User: The target is a sigma-70 family RNA polymerase sigma factor from Clostridium, possibly just one domain of it, and the binder is a 65-residue minibinder.

Target sequence: MSSRIKDKKIENIVSMYYADMQNAEAYESKVRYYNENKHRMKRDFTKEIQDIKEIVSEIRFKNKHLEEIINSLAPEEKKYVELKYKCKFSVTQIEDKMYIKDRSYYRIRKKILNHLDSALYLN

Starting design: MSEELSKEELDRVEARIDELVEILDTPEAKLAKRVLERYPLSASQLLFIAQVLEREKEKEEEEEQ

Computed backbone of the complex, before any changes:
Amino acid sequence: MSSRIKDKKIENIVSMYYADMQNAEAYESKVRYYNENKHRMKRDFTKEIQDIKEIVSEIRFKNKHLEEIINSLAPEEKKYVELKYKCKFSVTQIEDKMYIKDRSYYRIRKKILNHLDSALYLN
Amino acid sequence: MSEELSKEELDRVEARIDELVEILDTPEAKLAKRVLERYPLSASQLLFIAQVLEREKEKEEEEEQ
Repeated sequence: MSSRIKDKKIENIVSMYYADMQNAEAYESKVRYYNENKHRMKRDFTKEIQDIKEIVSEIRFKNKHLEEIINSLAPEEKKYVELKYKCKFSVTQIEDKMYIKDRSYYRIRKKILNHLDSALYLN
Repeated sequence: MSEELSKEELDRVEARIDELVEILDTPEAKLAKRVLERYPLSASQLLFIAQVLEREKEKEEEEEQ
């Protein structure tokens, strides 16, 4: 697999991770809404709450390994990963927010992609 | 450095997972079984799940001693 194709595969994996985790957070917020408003609702949502909790646990379980890898990154690297893959900022926006320029940007990117390649057992 | 799993190694990991999810009755094992049934999983996710299940098995054996 070419280095460029492998890098894109890694970037897709991290992006999907943040999408999954944001979905889990949205589901958790929905459960809190149901619980806080049970007394005002015309019907019992216990089954819907249970179904949502099951989905959240599945999402979090399948993503636990990548979560651990990302949490192990240095603070600067975590900031880059969040800005690029969670927030989806452009190169220029990330450079502005991190107070870095092209050389530092691509050095950080390369270091992160190499670390993830090693940690994710990609084929 | 990342080492690619061979098809044979991945098949052995999957077979071990299938064995463990059938003999373990823990909440974590039941969760792993649902995830395996519902979601496509990468090699790294399968290896991680195998590690989780092996730790669950070790805990069960320690409790029996």

How does the binder sit on the target?

Reply: Its second helix lies along a target helix. The binder's Arg34 and Arg38 form salt bridges with the target's Glu54 and Glu58, while binder residues Glu28, Leu31, Ala32, Val35 and Ile49 gather around the target's Phe61. In the loop after that helix, Tyr39 and Leu41 rest against the target's Lys62.

From the binder's third helix, Gln45 and Ser44 hydrogen-bond to the target backbone at Lys62 and Leu120, respectively. Phe48 lies against the target's Lys64, His65 and Glu68, and Leu47 against its Tyr121. The binder's N-terminal tail reaches the target's C-terminal end.

All structures and outcomes here are computed, with binding judged from models of the complex and not from measurements.

User: Taking that as the running best, what happens when the binder's Gln45 goes to Tyr?

Reply: Predicted affinity falls sharply. Gln45, in the third helix, hydrogen-bonds to the backbone of the target's Lys62, whereas the mutant cannot be placed reliably on the target. A rigid aromatic ring probably cannot reproduce that bond in the space available.

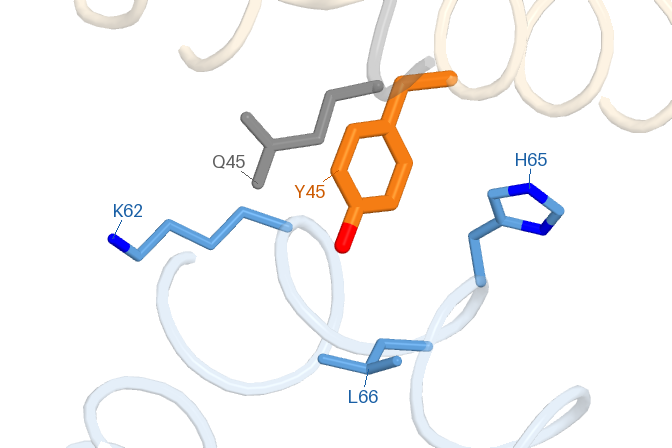
Gln45 to Tyr near the target's Lys62, His65 and Leu66, with the old side chain gray, the new one orange and target residues blue. Dashes in these pictures mark polar contacts in a single prediction; the text goes by what most predictions agree on, which may be fewer bonds.

User: And Gln45 to Glu?

Reply: This mutant scores far below the running best. Glu45 gains a salt bridge with the target's Lys62 but loses the backbone hydrogen bond, and the binder's Ser2 leaves the target's Asp117. Glutamate has glutamine's shape without its hydrogen-bond donor, so the amide seems more valuable here than a charge pair.

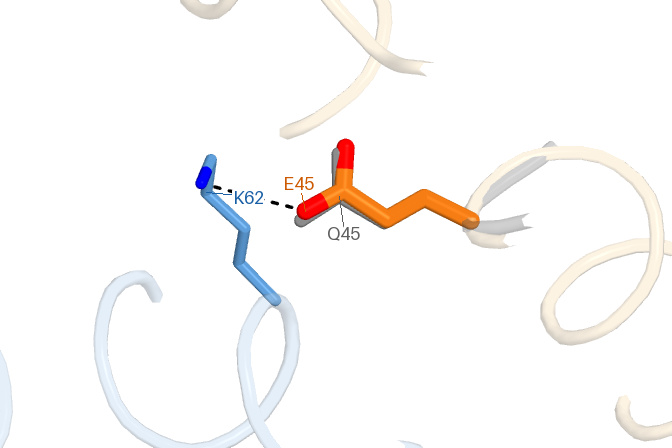
Gln45 to Glu beside the target's Lys62.

User: What about Leu41 to Arg, in the loop between the second and third helices?

Reply: It is expected to reduce affinity greatly. Leucine packs against the target's Lys62, whose long hydrocarbon stem suits a nonpolar neighbor. With arginine, the model settles on no dependable arrangement, perhaps because two positive charges would be brought together.

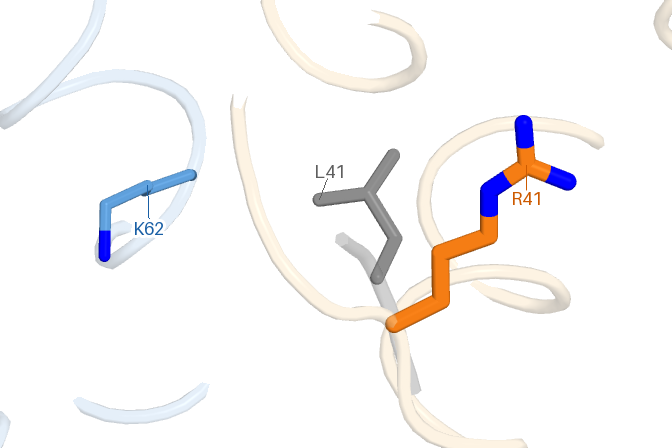
Leu41 to Arg next to the target's Lys62.

User: How does Ser44 to Arg fare?

Reply: Predicted affinity falls. Near the start of the third helix, serine hydrogen-bonds to the backbone of the target's Leu120, while arginine only leans against that residue. The binder's Ser2 also loses the target's Asp117. A long side chain may fit poorly so near the target backbone.

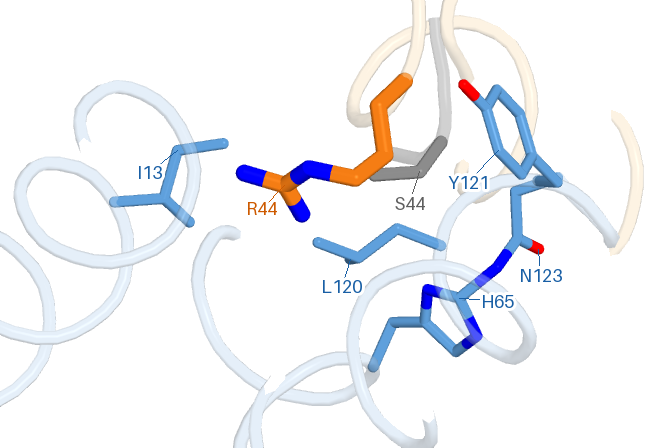
Ser44 to Arg among the target's Ile13, His65, Leu120, Tyr121 and Asn123.

User: What does Arg34 to Leu do in the second helix?

Reply: The mutant scores well below the running best, a large drop. Arg34 forms salt bridges with the target's Glu54 and Glu58, and leucine can make neither. The mutant's placement is uncertain, but the result suggests that this acidic patch needs a positive partner.

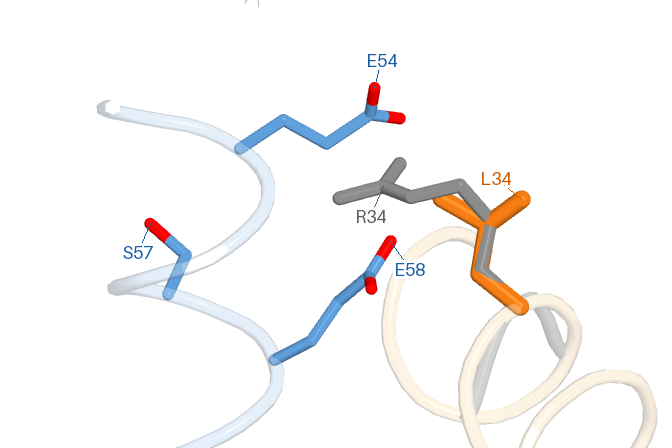
Arg34 to Leu facing the target's Glu54, Ser57 and Glu58.

User: And its neighbor, Val35 to Glu?

Reply: A steep fall in affinity is predicted. Valine nestles against the target's Glu58 and Phe61, and no trustworthy complex emerges with glutamate. The likely trouble is a negative charge tucked between an aromatic ring and another acid.

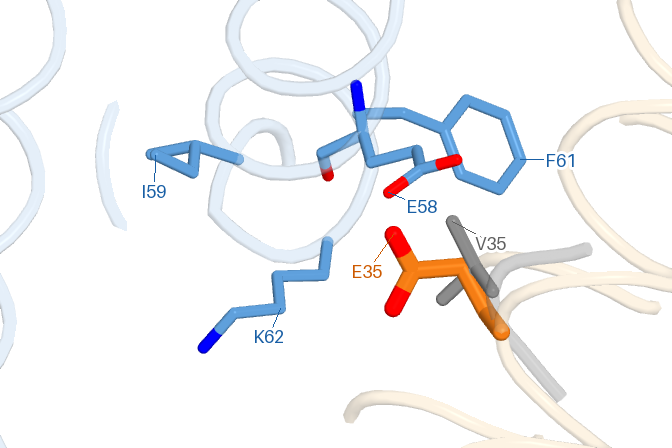
Val35 to Glu, laid onto the earlier design's pose, with the target's Glu58, Ile59, Phe61 and Lys62.

User: Back at position 44, what about Ser44 to Leu?

Reply: This mutation is expected to reduce affinity. Like arginine, leucine touches the target's Leu120 without the backbone hydrogen bond, and the binder's Ser2 again leaves the target's Asp117. Since charged and nonpolar replacements both lose ground, serine's small size or its hydroxyl probably matters.

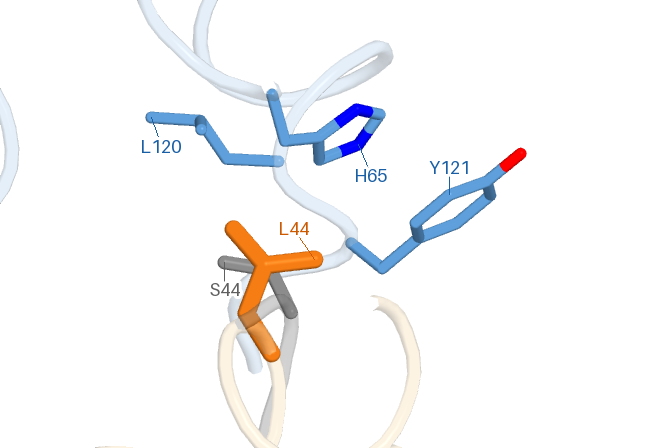
Ser44 to Leu near the target's His65, Leu120 and Tyr121.

User: How about Leu31 to Tyr?

Reply: Predicted affinity falls a long way. From the second helix, Leu31 fits against the target's Ser57, Glu58 and Phe61. The tyrosine mutant has no well-defined position on the target, plausibly because its ring is too bulky to lie between the helices.

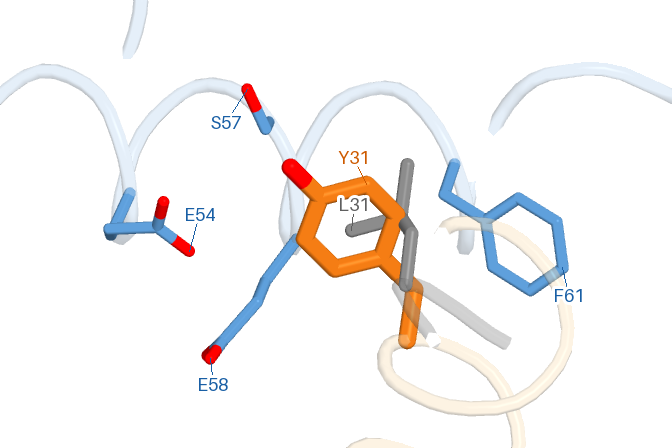
Leu31 to Tyr by the target's Glu54, Ser57, Glu58 and Phe61.

User: What happens in the N-terminal tail with Glu4 to Tyr?

Reply: It scores about level with the running best. Glu4 touches the target's Asn123. Tyrosine keeps that contact, adds packing against the target's Lys6 and Leu122, and hydrogen-bonds to Lys6, while the binder's Ser2 loses the target's Asp117. New contacts from a presumably flexible tail need not bring a net gain, and Glu4 stays.

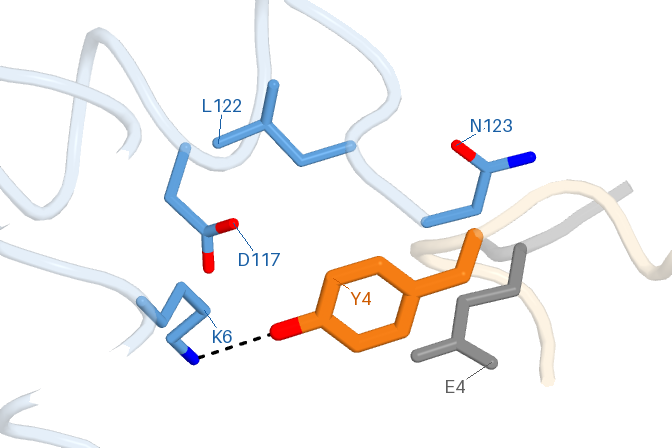
Glu4 to Tyr with the target's Lys6, Asp117, Leu122 and Asn123.

User: And Ala32 to Asp?

Reply: Affinity is expected to drop severely. This second-helix alanine sets its methyl group against the target's Phe61, and the aspartate mutant yields no reliable model of the complex. Burying a carboxylate against that ring would be costly, and aspartate also suits helices less well than alanine.

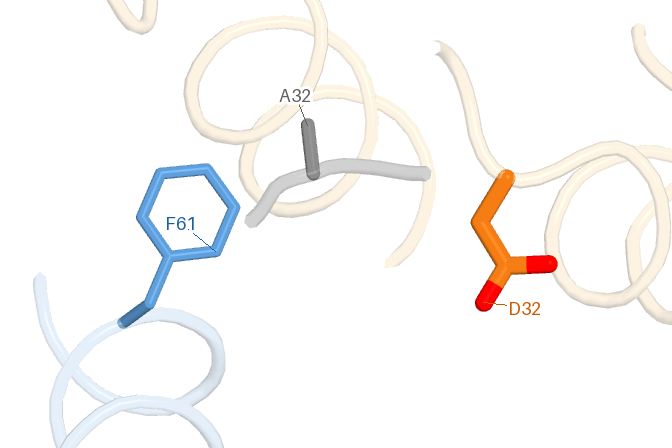
Ala32 to Asp, laid onto the earlier design's pose, beside the target's Phe61.

User: What does Phe48 to Trp do?

Reply: Predicted affinity rises sharply, and this mutant becomes the running best. In the third helix, phenylalanine contacts the target's Lys64, His65 and Glu68. Tryptophan keeps the first two and trades Glu68 for Phe61, so its larger ring system probably extends the nonpolar cluster around Phe61.

Elsewhere, the binder's Val35 gains the target's Lys62, Gln51 gains its Asn123, and Ser2 loses its Asp117. That last contact disappears whether mutants improve or worsen, so its loss explains little.

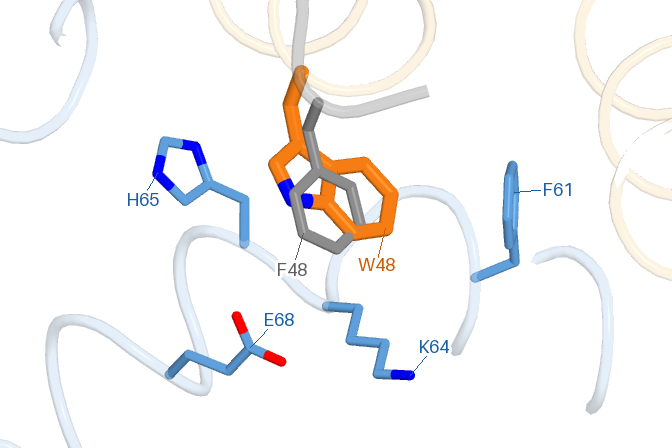
Phe48 to Trp against the target's Phe61, Lys64, His65 and Glu68.

User: With Trp48 carried forward, how does Tyr39 to Leu compare?

Reply: It scores below the running best. The loop tyrosine packs against the target's Glu58 and Lys62 and hydrogen-bonds to Glu58. Leucine keeps the packing and adds the target's Ile59, but has no hydroxyl for the bond.

The binder's Pro40 and Gln45 make new contacts with Lys62, while Val35 loses it and Leu31 loses the target's Ser57. The missing hydrogen bond is a plausible cause, though these shifts may contribute.

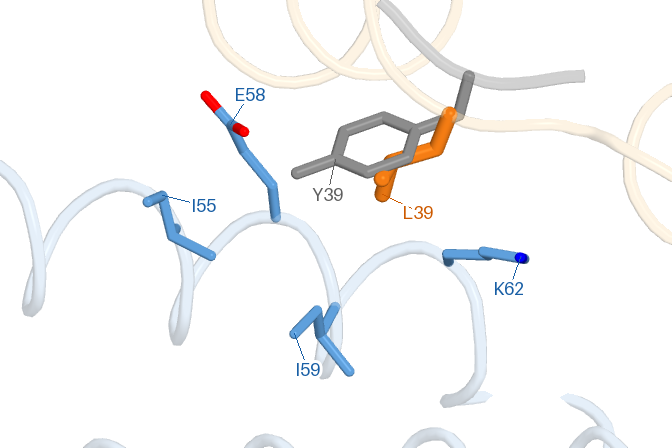
Tyr39 to Leu near the target's Ile55, Glu58, Ile59 and Lys62.

User: What about Ile49 to Tyr?

Reply: This is expected to reduce affinity drastically. Ile49 reaches from the third helix to the target's Phe61, and with tyrosine the predicted docking becomes unreliable. The space beside Phe61 seems suited to a compact aliphatic group, with little room for a ring and its hydroxyl.

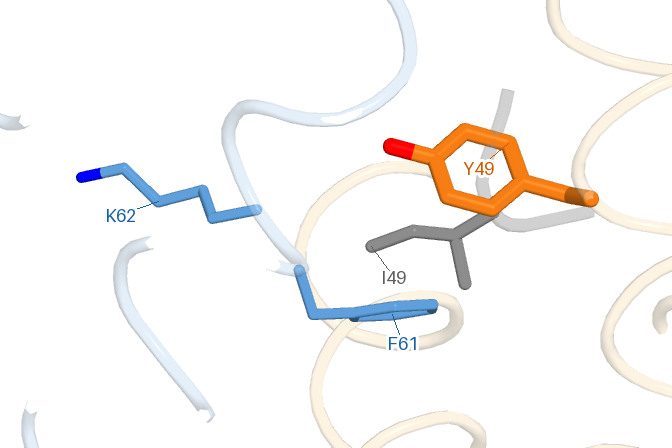
Ile49 to Tyr beside the target's Phe61 and Lys62.

User: And Leu5 to Pro, in the tail?

Reply: The mutant scores above the running best and replaces it. Leu5 has no consistent contact with the target, whereas proline rests against the target's Tyr121. The binder's Ser2 now hydrogen-bonds to the backbone of the target's Asp117 and touches its Ser118, although Gln51 lets go of its Asn123. Proline restricts the backbone and often packs well against aromatic rings, so it may hold the tail in a useful position.

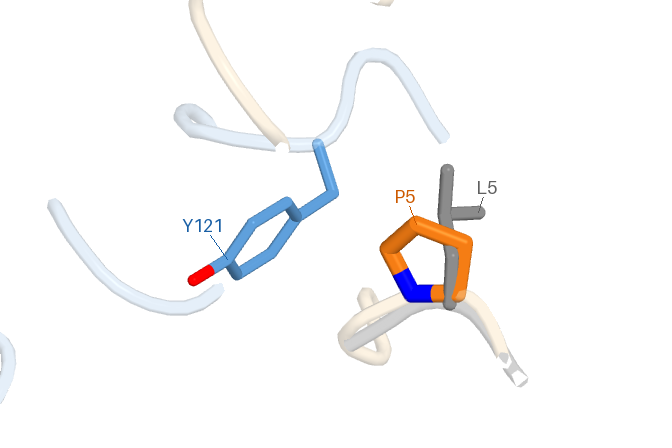
Leu5 to Pro next to the target's Tyr121.

User: With Trp48 and Pro5 in place, what does Arg38 to Lys do?

Reply: Predicted affinity is essentially unchanged. From the second helix, arginine bridges to the target's Glu54 and Glu58, while lysine pairs only with Glu58. The binder's Ser44 also recovers its hydrogen bond to the target's Leu120 backbone. One salt bridge seems enough here, perhaps because Arg34 still engages both acids. Arg38 is retained.

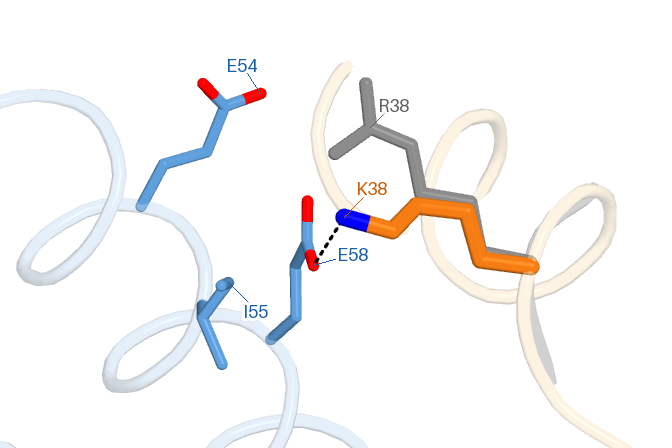
Arg38 to Lys facing the target's Glu54, Ile55 and Glu58.

User: How does Gln45 to Val turn out?

Reply: A fall in affinity is predicted. Valine touches the target's Lys62, but its side chain cannot hydrogen-bond to the backbone there. Aromatic, acidic and small nonpolar replacements all lose ground at this position, which points to the reach and donor ability of glutamine's amide.

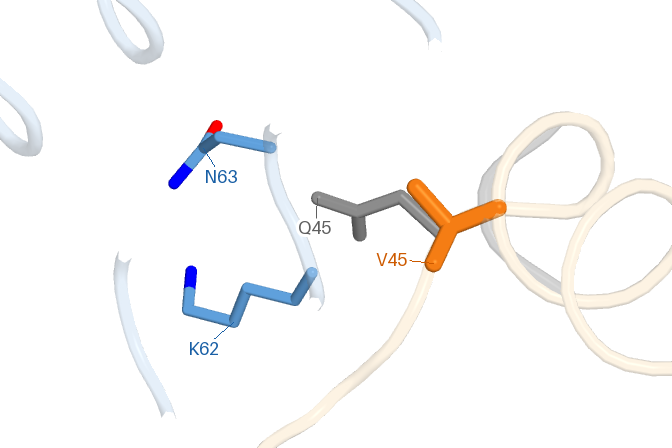
Gln45 to Val near the target's Lys62 and Asn63.

User: And Leu31 to Ile?

Reply: The two score about the same, so Leu31 stays. Isoleucine keeps the target's Phe61 but gives up its Ser57 and Glu58, and the binder's Val35 slips off Phe61. Taken with the tyrosine result, this suggests that a medium-sized aliphatic group against Phe61 matters more than its exact branching.

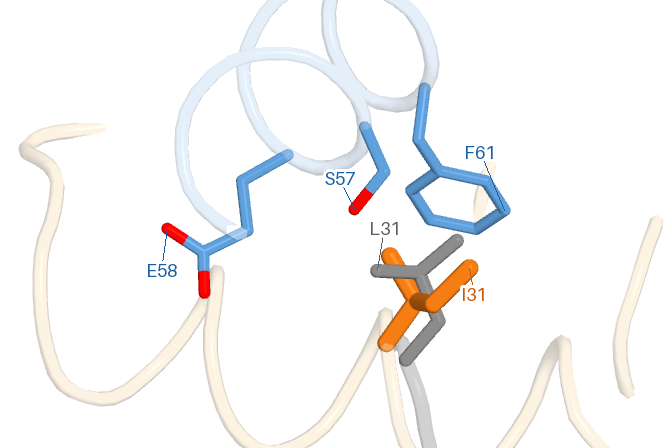
Leu31 to Ile by the target's Ser57, Glu58 and Phe61.

User: What about Leu47 to Tyr?

Reply: This mutation is expected to reduce affinity. In the third helix, leucine packs against the target's Tyr121, while tyrosine only grazes Tyr121 and Leu122. The binder's Gln51 gains a hydrogen bond to the Leu122 backbone, which apparently does not make up for the looser packing.

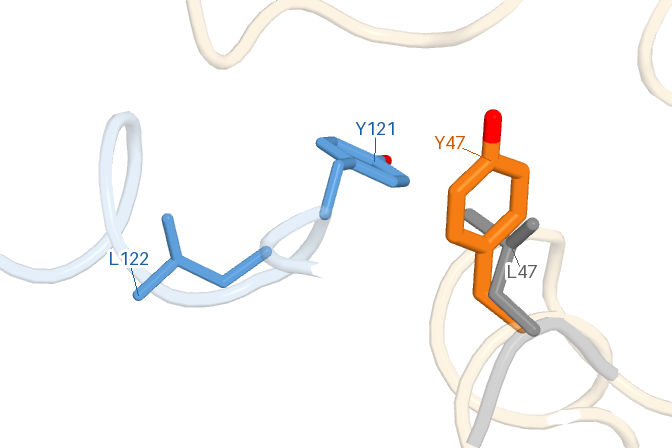
Leu47 to Tyr near the target's Tyr121 and Leu122.

User: Which design comes out best overall?

Reply: The one carrying Phe48 to Trp and Leu5 to Pro. It scores far above the starting design, and its interface is predicted with confidence.

Final design: MSEEPSKEELDRVEARIDELVEILDTPEAKLAKRVLERYPLSASQLLWIAQVLEREKEKEEEEEQ

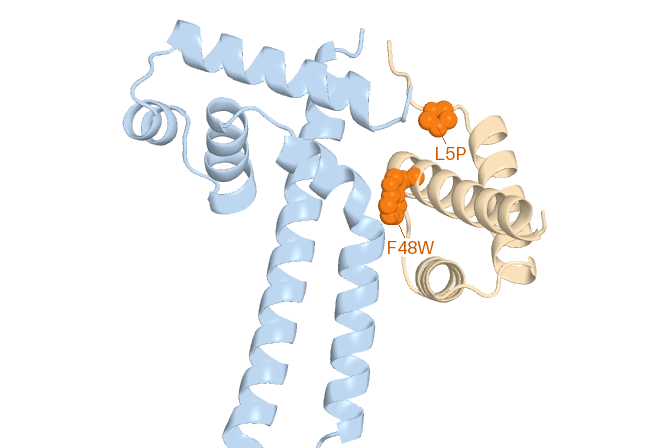
The whole final complex, with the target pale blue, the binder pale orange and the side chains that differ from the start as orange spheres.

User: What does this target want from a binder?

Reply: The predictions favor a snug nonpolar cluster around the target's Phe61: leucine or isoleucine at binder position 31, Ala32, Val35, Ile49 and the large ring of Trp48, which also covers the target's Lys64 and His65. They disfavor acids at 32 and 35 and tyrosine at 31 and 49.

Opposite the target's Glu54 and Glu58, they favor positive charge, with Arg34 and either arginine or lysine at 38, plus Tyr39 to hydrogen-bond to Glu58. At the target's Lys62, they prefer Leu41 to a positively charged arginine, and Gln45 to side chains that lack its backbone hydrogen bond.

At the target's C-terminal end, the predictions favor Pro5 and Leu47 against Tyr121 and a small serine at 44 beside Leu120. Larger side chains at 44 and tyrosine at 47 are best avoided, as they are expected to weaken binding.